# Ranked variants of a minibinder against ribonuclease H

The target is ribonuclease H from Hyphomicrobiales.

Target sequence: MTTNPNPDFATIKAGRHYIIATDGAAISNPGPGGWGYIKQLWDGEQLIQQAPNAARSEELESTNNRMEMTAVIMAIESIREAETPTIIQTDSEYVLKGFTLYLPQWKARGWRSSSGWVKNRELWERLDAACAGKTVHWEKVLAHSGHRSNEMADTLANRAAEGDFQKGRLSIRKKYPDWFFPRP

Starting binder sequence: MEMIISVEVTDAGERDGEPLYSIEVDLLVEPDEDNPDIKDNYFYFRFLAPQPKEEAVRILELILDEMETHHQGFPEVVKALEDKIAEVKAL

The two are predicted to dock like this:
């Protein structure tokens, strides 16, 4: 996987591409966690497929950072067409800086920092592996900025952390009835 | 235990005499005490542009691969997708 600091989204968006909004949440932080994403398949300006996904974390105690990483990992792993370019949308500075600025150094140094082992190493390794052989681009989105898919992913992640998928599903359907859930 | 498994492929018109199909996949699996290995999972796949037969099959195969390799691969979900793929191939 390559990260392009100045991706040409217009060229990427002219053909077949994925856009995946991701979010993660932990109640109490640390505490029960959840993650969610909204995967969209586009062909140019035509929306072909829309696929929400979410789950409660298997960890009894998780953190916001771990859940935001998990959402991105799950989103990228869900891509079964390795050659189709993907734009990952996240509001997590932790994920963006960790992957784009620090990951190469961590790998080169055997996952050691001056203060010990790199935190969340296993998730960083999984994210790196998930990106292998895929064309993944990153887009920072502002939290609470009104991005429709980001709002949906946030809702799914929080409701999953609470163990309440049906409430999350119904909330998104109420707000966006023509885009995700044609049936109750 | 509540489980929603719906895989639907329906006629969606034609393009230059080629039949098109609409695909919807609605999956929800909830844990219960009798099935402690089942985790909360929430999926929905809606196709907003009808597709020709070969692309519909390809898309269903991608969903099946995703369910088997990336998710829990619940037998009921796998069977529903495999059955629908075979049905669409026979059209």
């Amino acid at each position: 996987m390559t990260t392009n600091p100045n991706p040409d989204f217009a060229t990427i968006k002219a053909g077949r591409h994925y856009i995946i909004a991701t979010d993660g949440a932990a109640i109490s932080n640390p505490g029960p966690g959840g993650w969610g994403y909204i995967k969209q398949l586009w062909d140019g300006e035509q929306l072909i497929q829309q696929a929400p996904n979410a789950a409660r974390s298997e960890e009894l105690e998780s953190t916001n950072n771990r859940m935001e990483m998990t959402a991105v990992i799950m989103a990228i792993e869900s891509i079964r067409e390795a050659e189709t370019p993907t734009i990952i949308q996240t509001d997590s500075e932790y994920v963006l800086k960790g992957f784009t600025l620090y990951l190469p150094q961590w790998k080169a140094r055997g996952w050691r920092s001056s203060s010990g082992w790199v935190k969340n190493r296993e998730l960083w390794e999984r994210l790196d592996a998930a990106c292998a052989g895929k064309t993944v681009h990153w887009e920072k989105v502002l939290a609470h900025s009104g991005h429709r898919s980001n709002e949906m992913a946030d809702t799914l992640a929080n409701r999953a952390a609470e163990g309440d998928f049906q409430k999350g599903r119904l909330s998104i359907r109420k707000k966006y009835p023509d885009w995700f859930f044609p049936r109750p | 235990m509540e489980m929603i498994i719906s895989v639907e492929v329906t006629d969606a018109g034609e393009r230059d005499g080629e039949p098109l199909y609409s695909i919807e996949v609605d999956l929800l699996v909830e844990p219960d005490e009798d099935n402690p290995d089942i985790k909360d999972n929430y999926f929905y796949f809606r196709f907003l542009a009808p597709q020709p037969k070969e692309e519909a099959v390809r898309i269903l195969e991608l969903i099946l691969d995703e369910m088997e390799t990336h998710h829990q691969g619940f037998p009921e979900v796998v069977k529903a997708l495999e059955d629908k793929i075979a049905e669409v191939k026979a059209l």

All structures and binding outcomes described here are computed predictions, with no experimental measurement behind them.

## 1. Asp65 to Trp and Thr69 to Gln

Introducing Asp65 to Trp and Thr69 to Gln into the starting binder greatly lowers its predicted affinity. Both original residues lie on the binder's helix and engage target Arg80, Asp65 through a salt bridge and Thr69 through a hydrogen bond. The variant cannot be placed reliably on the target, so its contacts are unknown. Disrupted polar pairing with Arg80 is a plausible cause, though this round cannot separate the replacements.

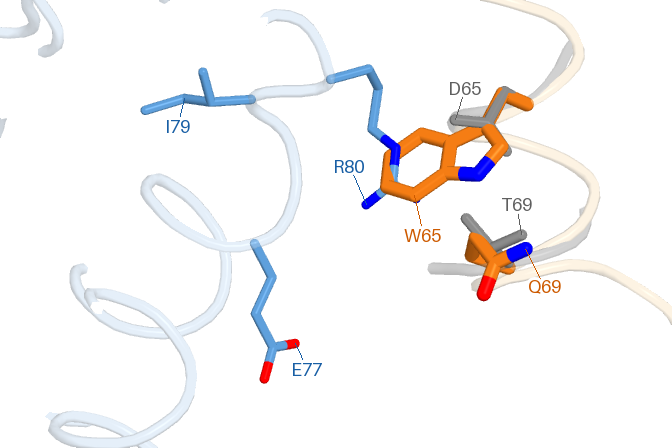
Binder Asp65 to Trp and Thr69 to Gln, laid onto the earlier pose, with old side chains in gray, new ones in orange and target Glu77, Ile79 and Arg80 in blue. In every panel, a dashed line is a polar contact in that particular model; a bond that most other predictions lack is treated as absent in the text.

## 2. Asp65 to Phe

The consequence of Asp65 to Phe alone is much weaker predicted binding. Again no dependable pose emerges. An aromatic ring cannot reproduce the salt bridge to target Arg80, which suggests that this helix position needs its carboxylate, tolerates hydrophobic bulk poorly, or both. The starting design remains the current lead.

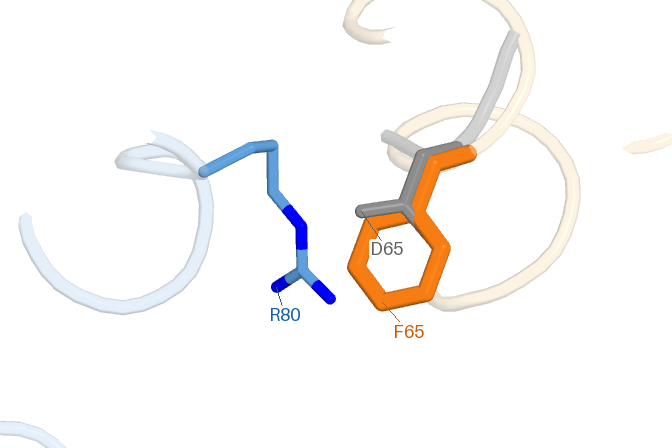
Binder Asp65 to Phe, laid onto the earlier pose beside target Arg80.

## 3. Asn41 to Phe and Leu62 to Glu

In our computational screen, Asn41 to Phe together with Leu62 to Glu is predicted to strengthen binding greatly. On the binder's third strand, Asn41 only grazes target Ala54, Ala55 and Phe165, whereas Phe41 rests against Ala55. On the helix, Leu62 contacts target Arg80 and Glu81, while Glu62 keeps only Arg80. Binder Asp40 and Glu30 also gain hydrogen bonds to the target backbone, at Arg56 and Phe165 respectively.

The ring may seat the strand better by covering a small nonpolar patch, and glutamate may suit the nearby arginine, but neither replacement is tested alone. Both are carried forward in the new lead.

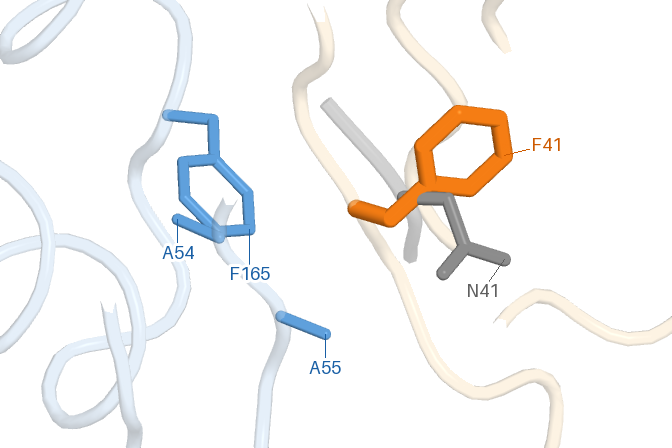
Binder Asn41 to Phe, with target Ala54, Ala55 and Phe165.

## 4. Asp65 to Leu and Glu66 to Phe

Following Asp65 to Leu and Glu66 to Phe, modelled binding is sharply reduced. In the current lead, both helix residues form salt bridges with target Arg80, and Glu66 also hydrogen-bonds to target Asn53. Nonpolar side chains can make none of these bonds, and the variant's placement is uncertain. Every variant lacking Asp65 fares badly, so the separate cost of replacing Glu66 is unknown.

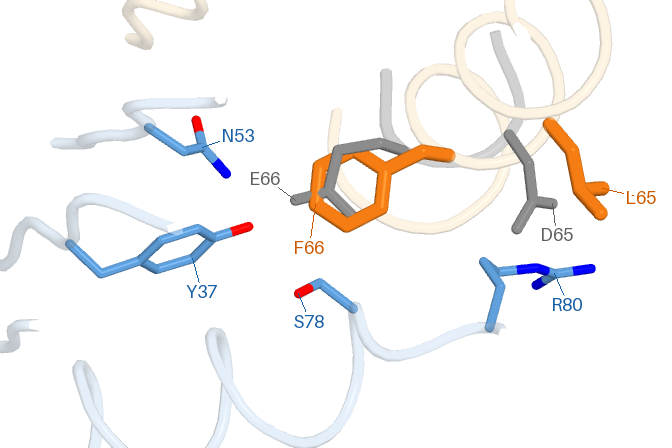
Binder Glu66 to Phe and Asp65 to Leu, with target Tyr37, Asn53, Ser78 and Arg80.

## 5. Ala49 to Val

Introducing Ala49 to Val raises the binder's predicted affinity. In the current lead, this loop alanine scarcely reaches target Ile48, while valine packs against both Gln46 and Ile48 of the target. Its added methyl groups probably fill space that alanine leaves open. Val49 joins the current lead.

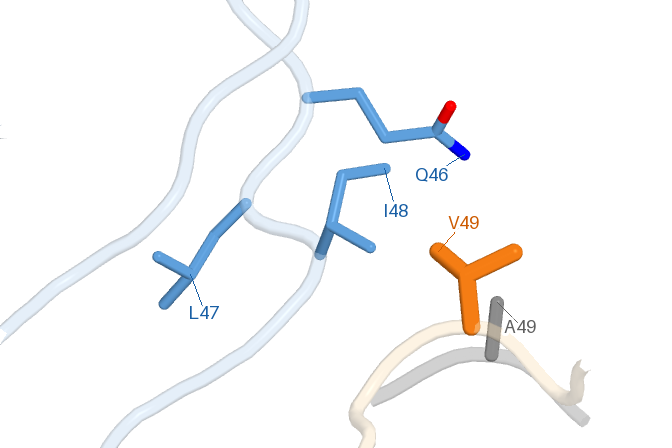
Binder Ala49 to Val, with target Gln46, Leu47 and Ile48.

## 6. Arg46 to Lys

The computed consequence of Arg46 to Lys is essentially preserved binding. This third-strand position keeps its backbone hydrogen bond with target Gln50. Lysine adds packing against target Gln50, Phe180 and Phe181 and a hydrogen bond to the backbone of Trp179. Elsewhere, binder Glu24 gains a salt bridge to target Arg173 as binder Asp26 loses its bridge to Arg169. These changes may offset one another, and the current lead keeps Arg46.

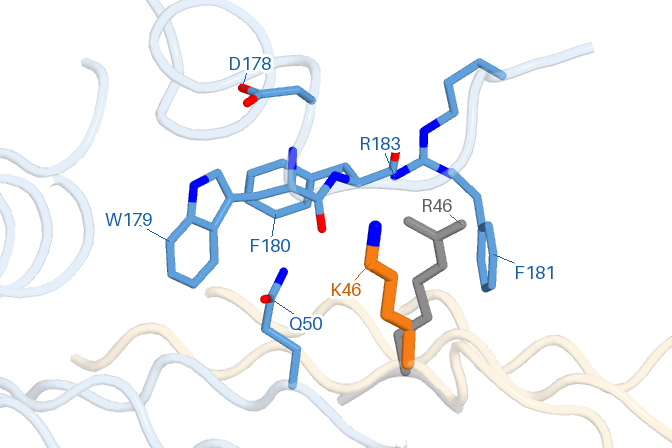
Binder Arg46 to Lys, with target Gln50, Trp179, Phe180 and Phe181.

## 7. His71 to Gly

In our screen, His71 to Gly is predicted to weaken binding. From the loop after the binder's helix, histidine lies against target Trp35 and hydrogen-bonds to Asn53, whereas glycine makes no lasting contact. Binder Glu66 and His70 also trade their bonds to target Arg80 and Glu77 for other contacts. The imidazole ring, able both to pack and to hydrogen-bond, appears to anchor this end of the helix, and it is retained.

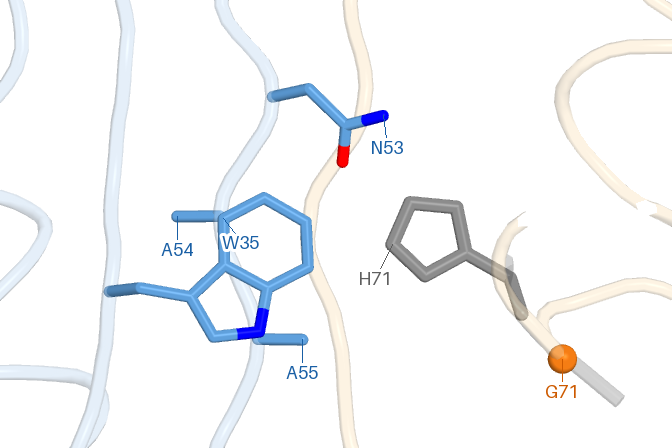
Binder His71 to Gly, with target Trp35, Asn53, Ala54 and Ala55.

## 8. Leu28 to Phe and Arg46 to Asn

Following Leu28 to Phe and Arg46 to Asn, predicted binding is reduced. On the binder's second strand, Leu28 contacts target Phe165, Gln166 and Arg169, and phenylalanine loses the last of these. Asn46 keeps the backbone bond with target Gln50 and adds a hydrogen bond to the backbone of Pro182. Binder Glu30 meanwhile loses its bond to target Gln166. The rigid ring may fit the target helix less well, but either replacement could be responsible, and neither is kept.

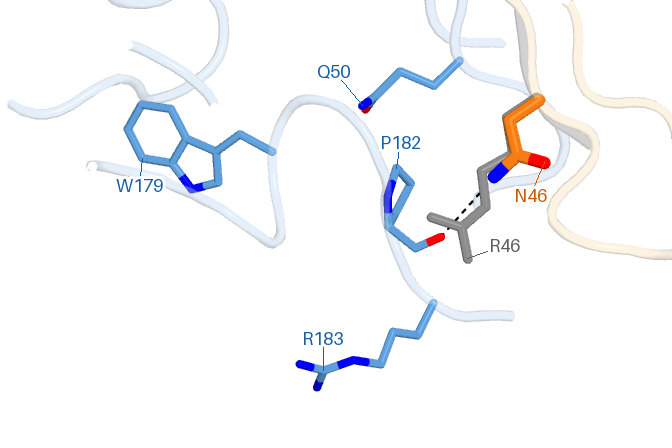
Binder Arg46 to Asn, with target Gln50, Trp179, Pro182 and Arg183.

## 9. Tyr44 to Ile

Introducing Tyr44 to Ile keeps predicted affinity about the same. Isoleucine preserves the third strand's backbone hydrogen bond with target Pro52 and its packing against Pro52 and Phe180, but gives up tyrosine's contacts with target Phe181 and Pro182. That longer reach therefore seems dispensable. With no clear gain, Tyr44 stays.

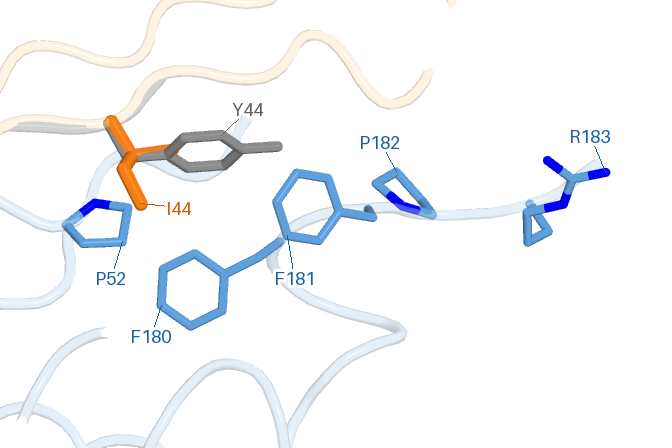
Binder Tyr44 to Ile, with target Pro52, Phe180, Phe181 and Pro182.

## 10. Ile4 to Leu and Phe43 to Arg

The consequence of Ile4 to Leu with Phe43 to Arg is greatly weakened binding in the model. On the binder's first strand, Ile4 packs against target Arg169, which leucine only brushes. On the third, Arg43 contacts target Asn53 as phenylalanine does. However, binder Asp40 loses its backbone bond with target Arg56, and binder Leu48 loses packing against target Ile48 and Gln49. Losses at both ends suggest a disturbed third strand, although the blame cannot be divided. The current lead stands.

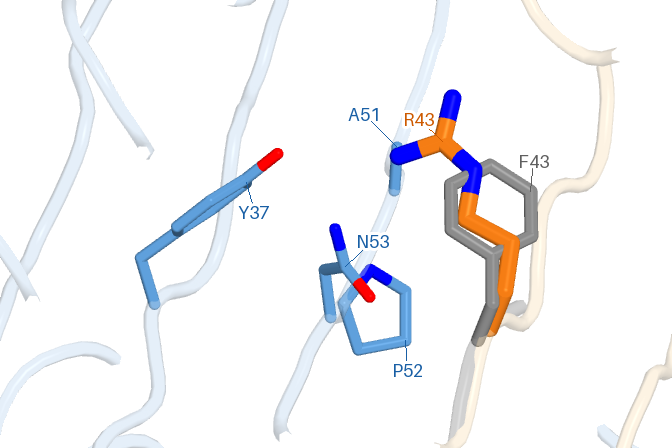
Binder Phe43 to Arg, with target Tyr37, Ala51, Pro52 and Asn53.

## 11. Val49 to Phe

Our screen predicts that Val49 to Phe weakens binding severely. Valine in this binder loop touches target Gln46 and Ile48, while phenylalanine retains only Gln46. Read alongside round 5, this suggests a size optimum, with alanine too small to pack well and phenylalanine too bulky to settle against Ile48. Val49 is retained.

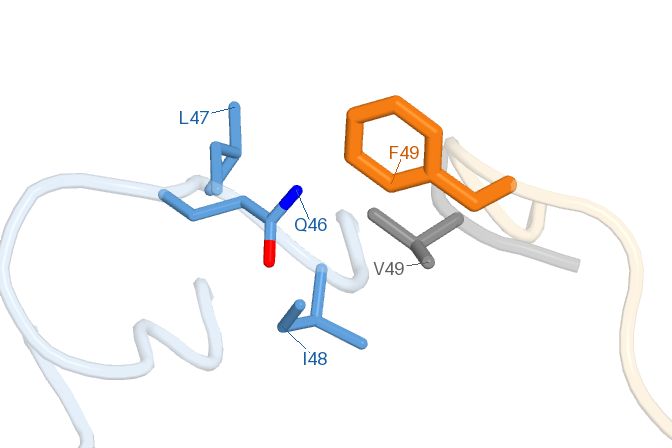
Binder Val49 to Phe, with target Gln46, Leu47 and Ile48.

## 12. Glu24 to Arg

Following Glu24 to Arg, computed binding is greatly reduced. Glutamate on the binder's second strand lies against target Pro182. Arginine instead contacts target Phe181 and brings its positive charge close to target Arg183. Charge repulsion is a likely explanation, and the current lead keeps Glu24.

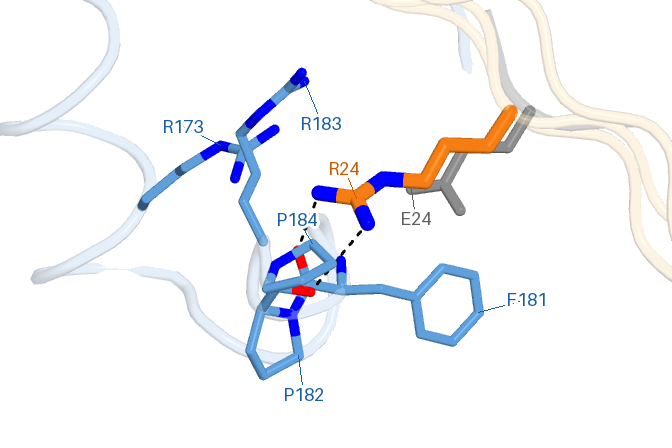
Binder Glu24 to Arg, with target Arg173, Phe181, Pro182 and Arg183.

## 13. Asp40 to Gly

Introducing Asp40 to Gly raises predicted affinity. This binder loop position gives up packing against target Arg56 and Phe165 but keeps its backbone hydrogen bond with Arg56. Binder Pro31 also comes to rest against target Gly163 and Phe165. Glycine may relieve crowding or permit a more favorable backbone conformation just before the third strand. The variant becomes the current lead.

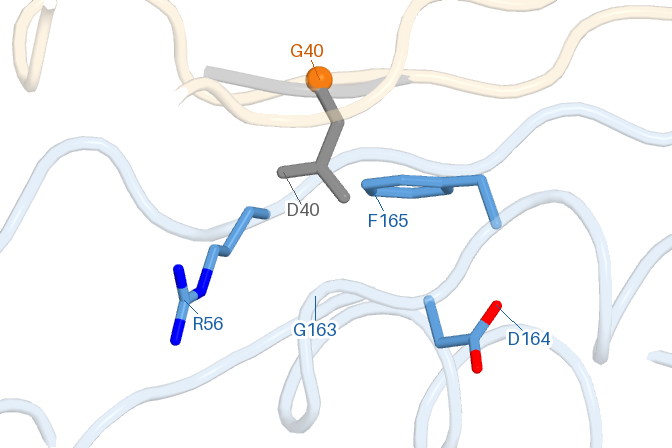
Binder Asp40 to Gly, with target Arg56, Gly163, Asp164 and Phe165.

## 14. Glu24 to His and Pro31 to Ala

The predicted consequence of Glu24 to His with Pro31 to Ala is roughly preserved binding. In the current lead, Glu24 only skims target Arg173, whereas histidine packs against target Pro182. In the binder loop, alanine loses proline's contacts with target Gly163 and Phe165. Either the effects cancel or both are small. Histidine is mostly uncharged, which may explain why it is tolerated where arginine is not. Neither replacement is adopted.

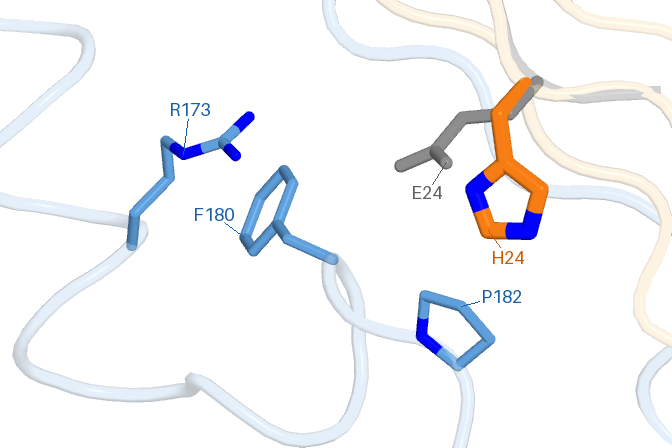
Binder Glu24 to His, with target Arg173, Phe180 and Pro182.

## 15. Glu62 to Asn

In our screen, Glu62 to Asn is predicted to leave binding about unchanged. Either side chain packs from the binder's helix against target Arg80, and binder Asp65 gains packing there too. A negative charge thus appears unnecessary at position 62, which argues against charge attraction as the source of the gain in round 3. Glu62 remains.

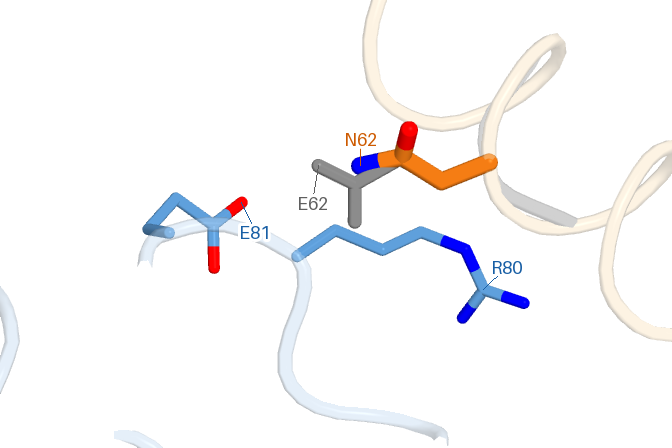
Binder Glu62 to Asn, with target Arg80 and Glu81.

## 16. Glu30 to Asn

Following Glu30 to Asn, modelled binding is essentially unaltered. This binder loop glutamate packs against target Asp164 and Phe165 and hydrogen-bonds to the backbone of Phe165 and Gln166, at the price of approaching the negative charge of Asp164. Asparagine removes that conflict but loses the bond to Gln166, and binder Gly40 loses its bond with target Arg56. Relief and loss may balance, and the current lead is unchanged.

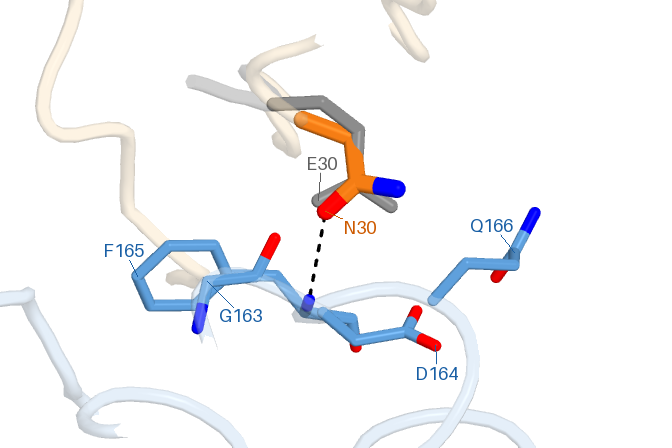
Binder Glu30 to Asn, with target Gly163, Asp164, Phe165 and Gln166.

## 17. Glu30 to His and Glu62 to His

Introducing Glu30 to His and Glu62 to His keeps predicted affinity near that of the current lead. His30 touches only target Gln166, shedding both glutamate's hydrogen bonds and its proximity to target Asp164. His62 still lies against target Arg80. As in the preceding rounds, both binder positions appear tolerant of different polar residues. Neither replacement is carried forward.

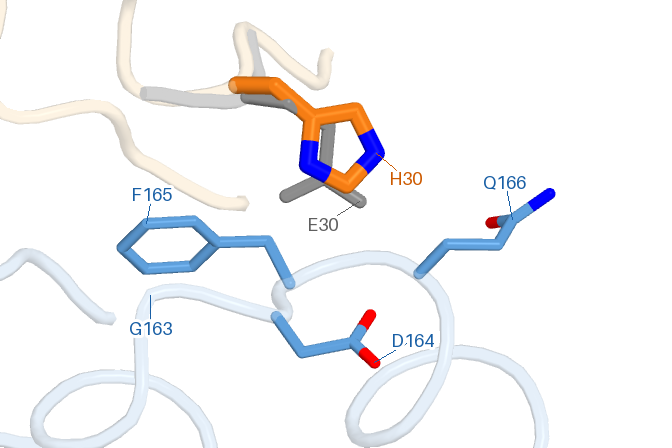
Binder Glu30 to His, with target Gly163, Asp164, Phe165 and Gln166.

## The final design and the target's preferences

The best design overall comes from round 13. It carries Asp40 to Gly, Asn41 to Phe, Ala49 to Val and Leu62 to Glu, has a confidently modelled interface, and is predicted to bind far better than the start.

Final binder sequence: MEMIISVEVTDAGERDGEPLYSIEVDLLVEPDEDNPDIKGFYFYFRFLVPQPKEEAVRILEEILDEMETHHQGFPEVVKALEDKIAEVKAL

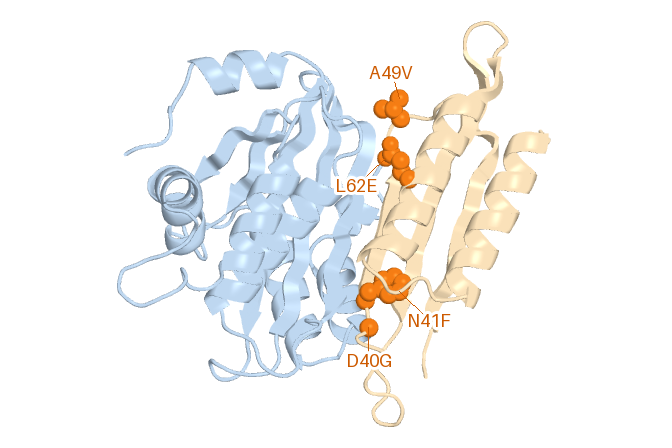
The final complex, with the target in pale blue, the binder in pale orange and side chains that differ from the start as orange spheres.

The predictions favor a binder whose third strand and flanking loops pair, backbone to backbone, with the target strand from Ile48 to Arg56. Along this binder segment they prefer glycine at 40 and a medium-sized hydrophobic residue, valine, at 49. Phenylalanine at 41 and 43 is supported only by paired replacements. On one flank, the favored binder presents acidic Asp65 and Glu66 to target Arg80, and the polar ring of His71 to target Trp35 and Asn53. On the other, its aliphatic Ile4 and Leu28 and acidic Asp26 meet the target helix around Arg169.

Binder positions 30 and 62 accept several polar side chains, 44 accepts isoleucine and 46 accepts lysine, so a contact gained or lost need not change predicted affinity. The predictions most clearly disfavor hydrophobic residues in place of Asp65, arginine at 24, a bulky ring at 49 and removal of the side chain at 71.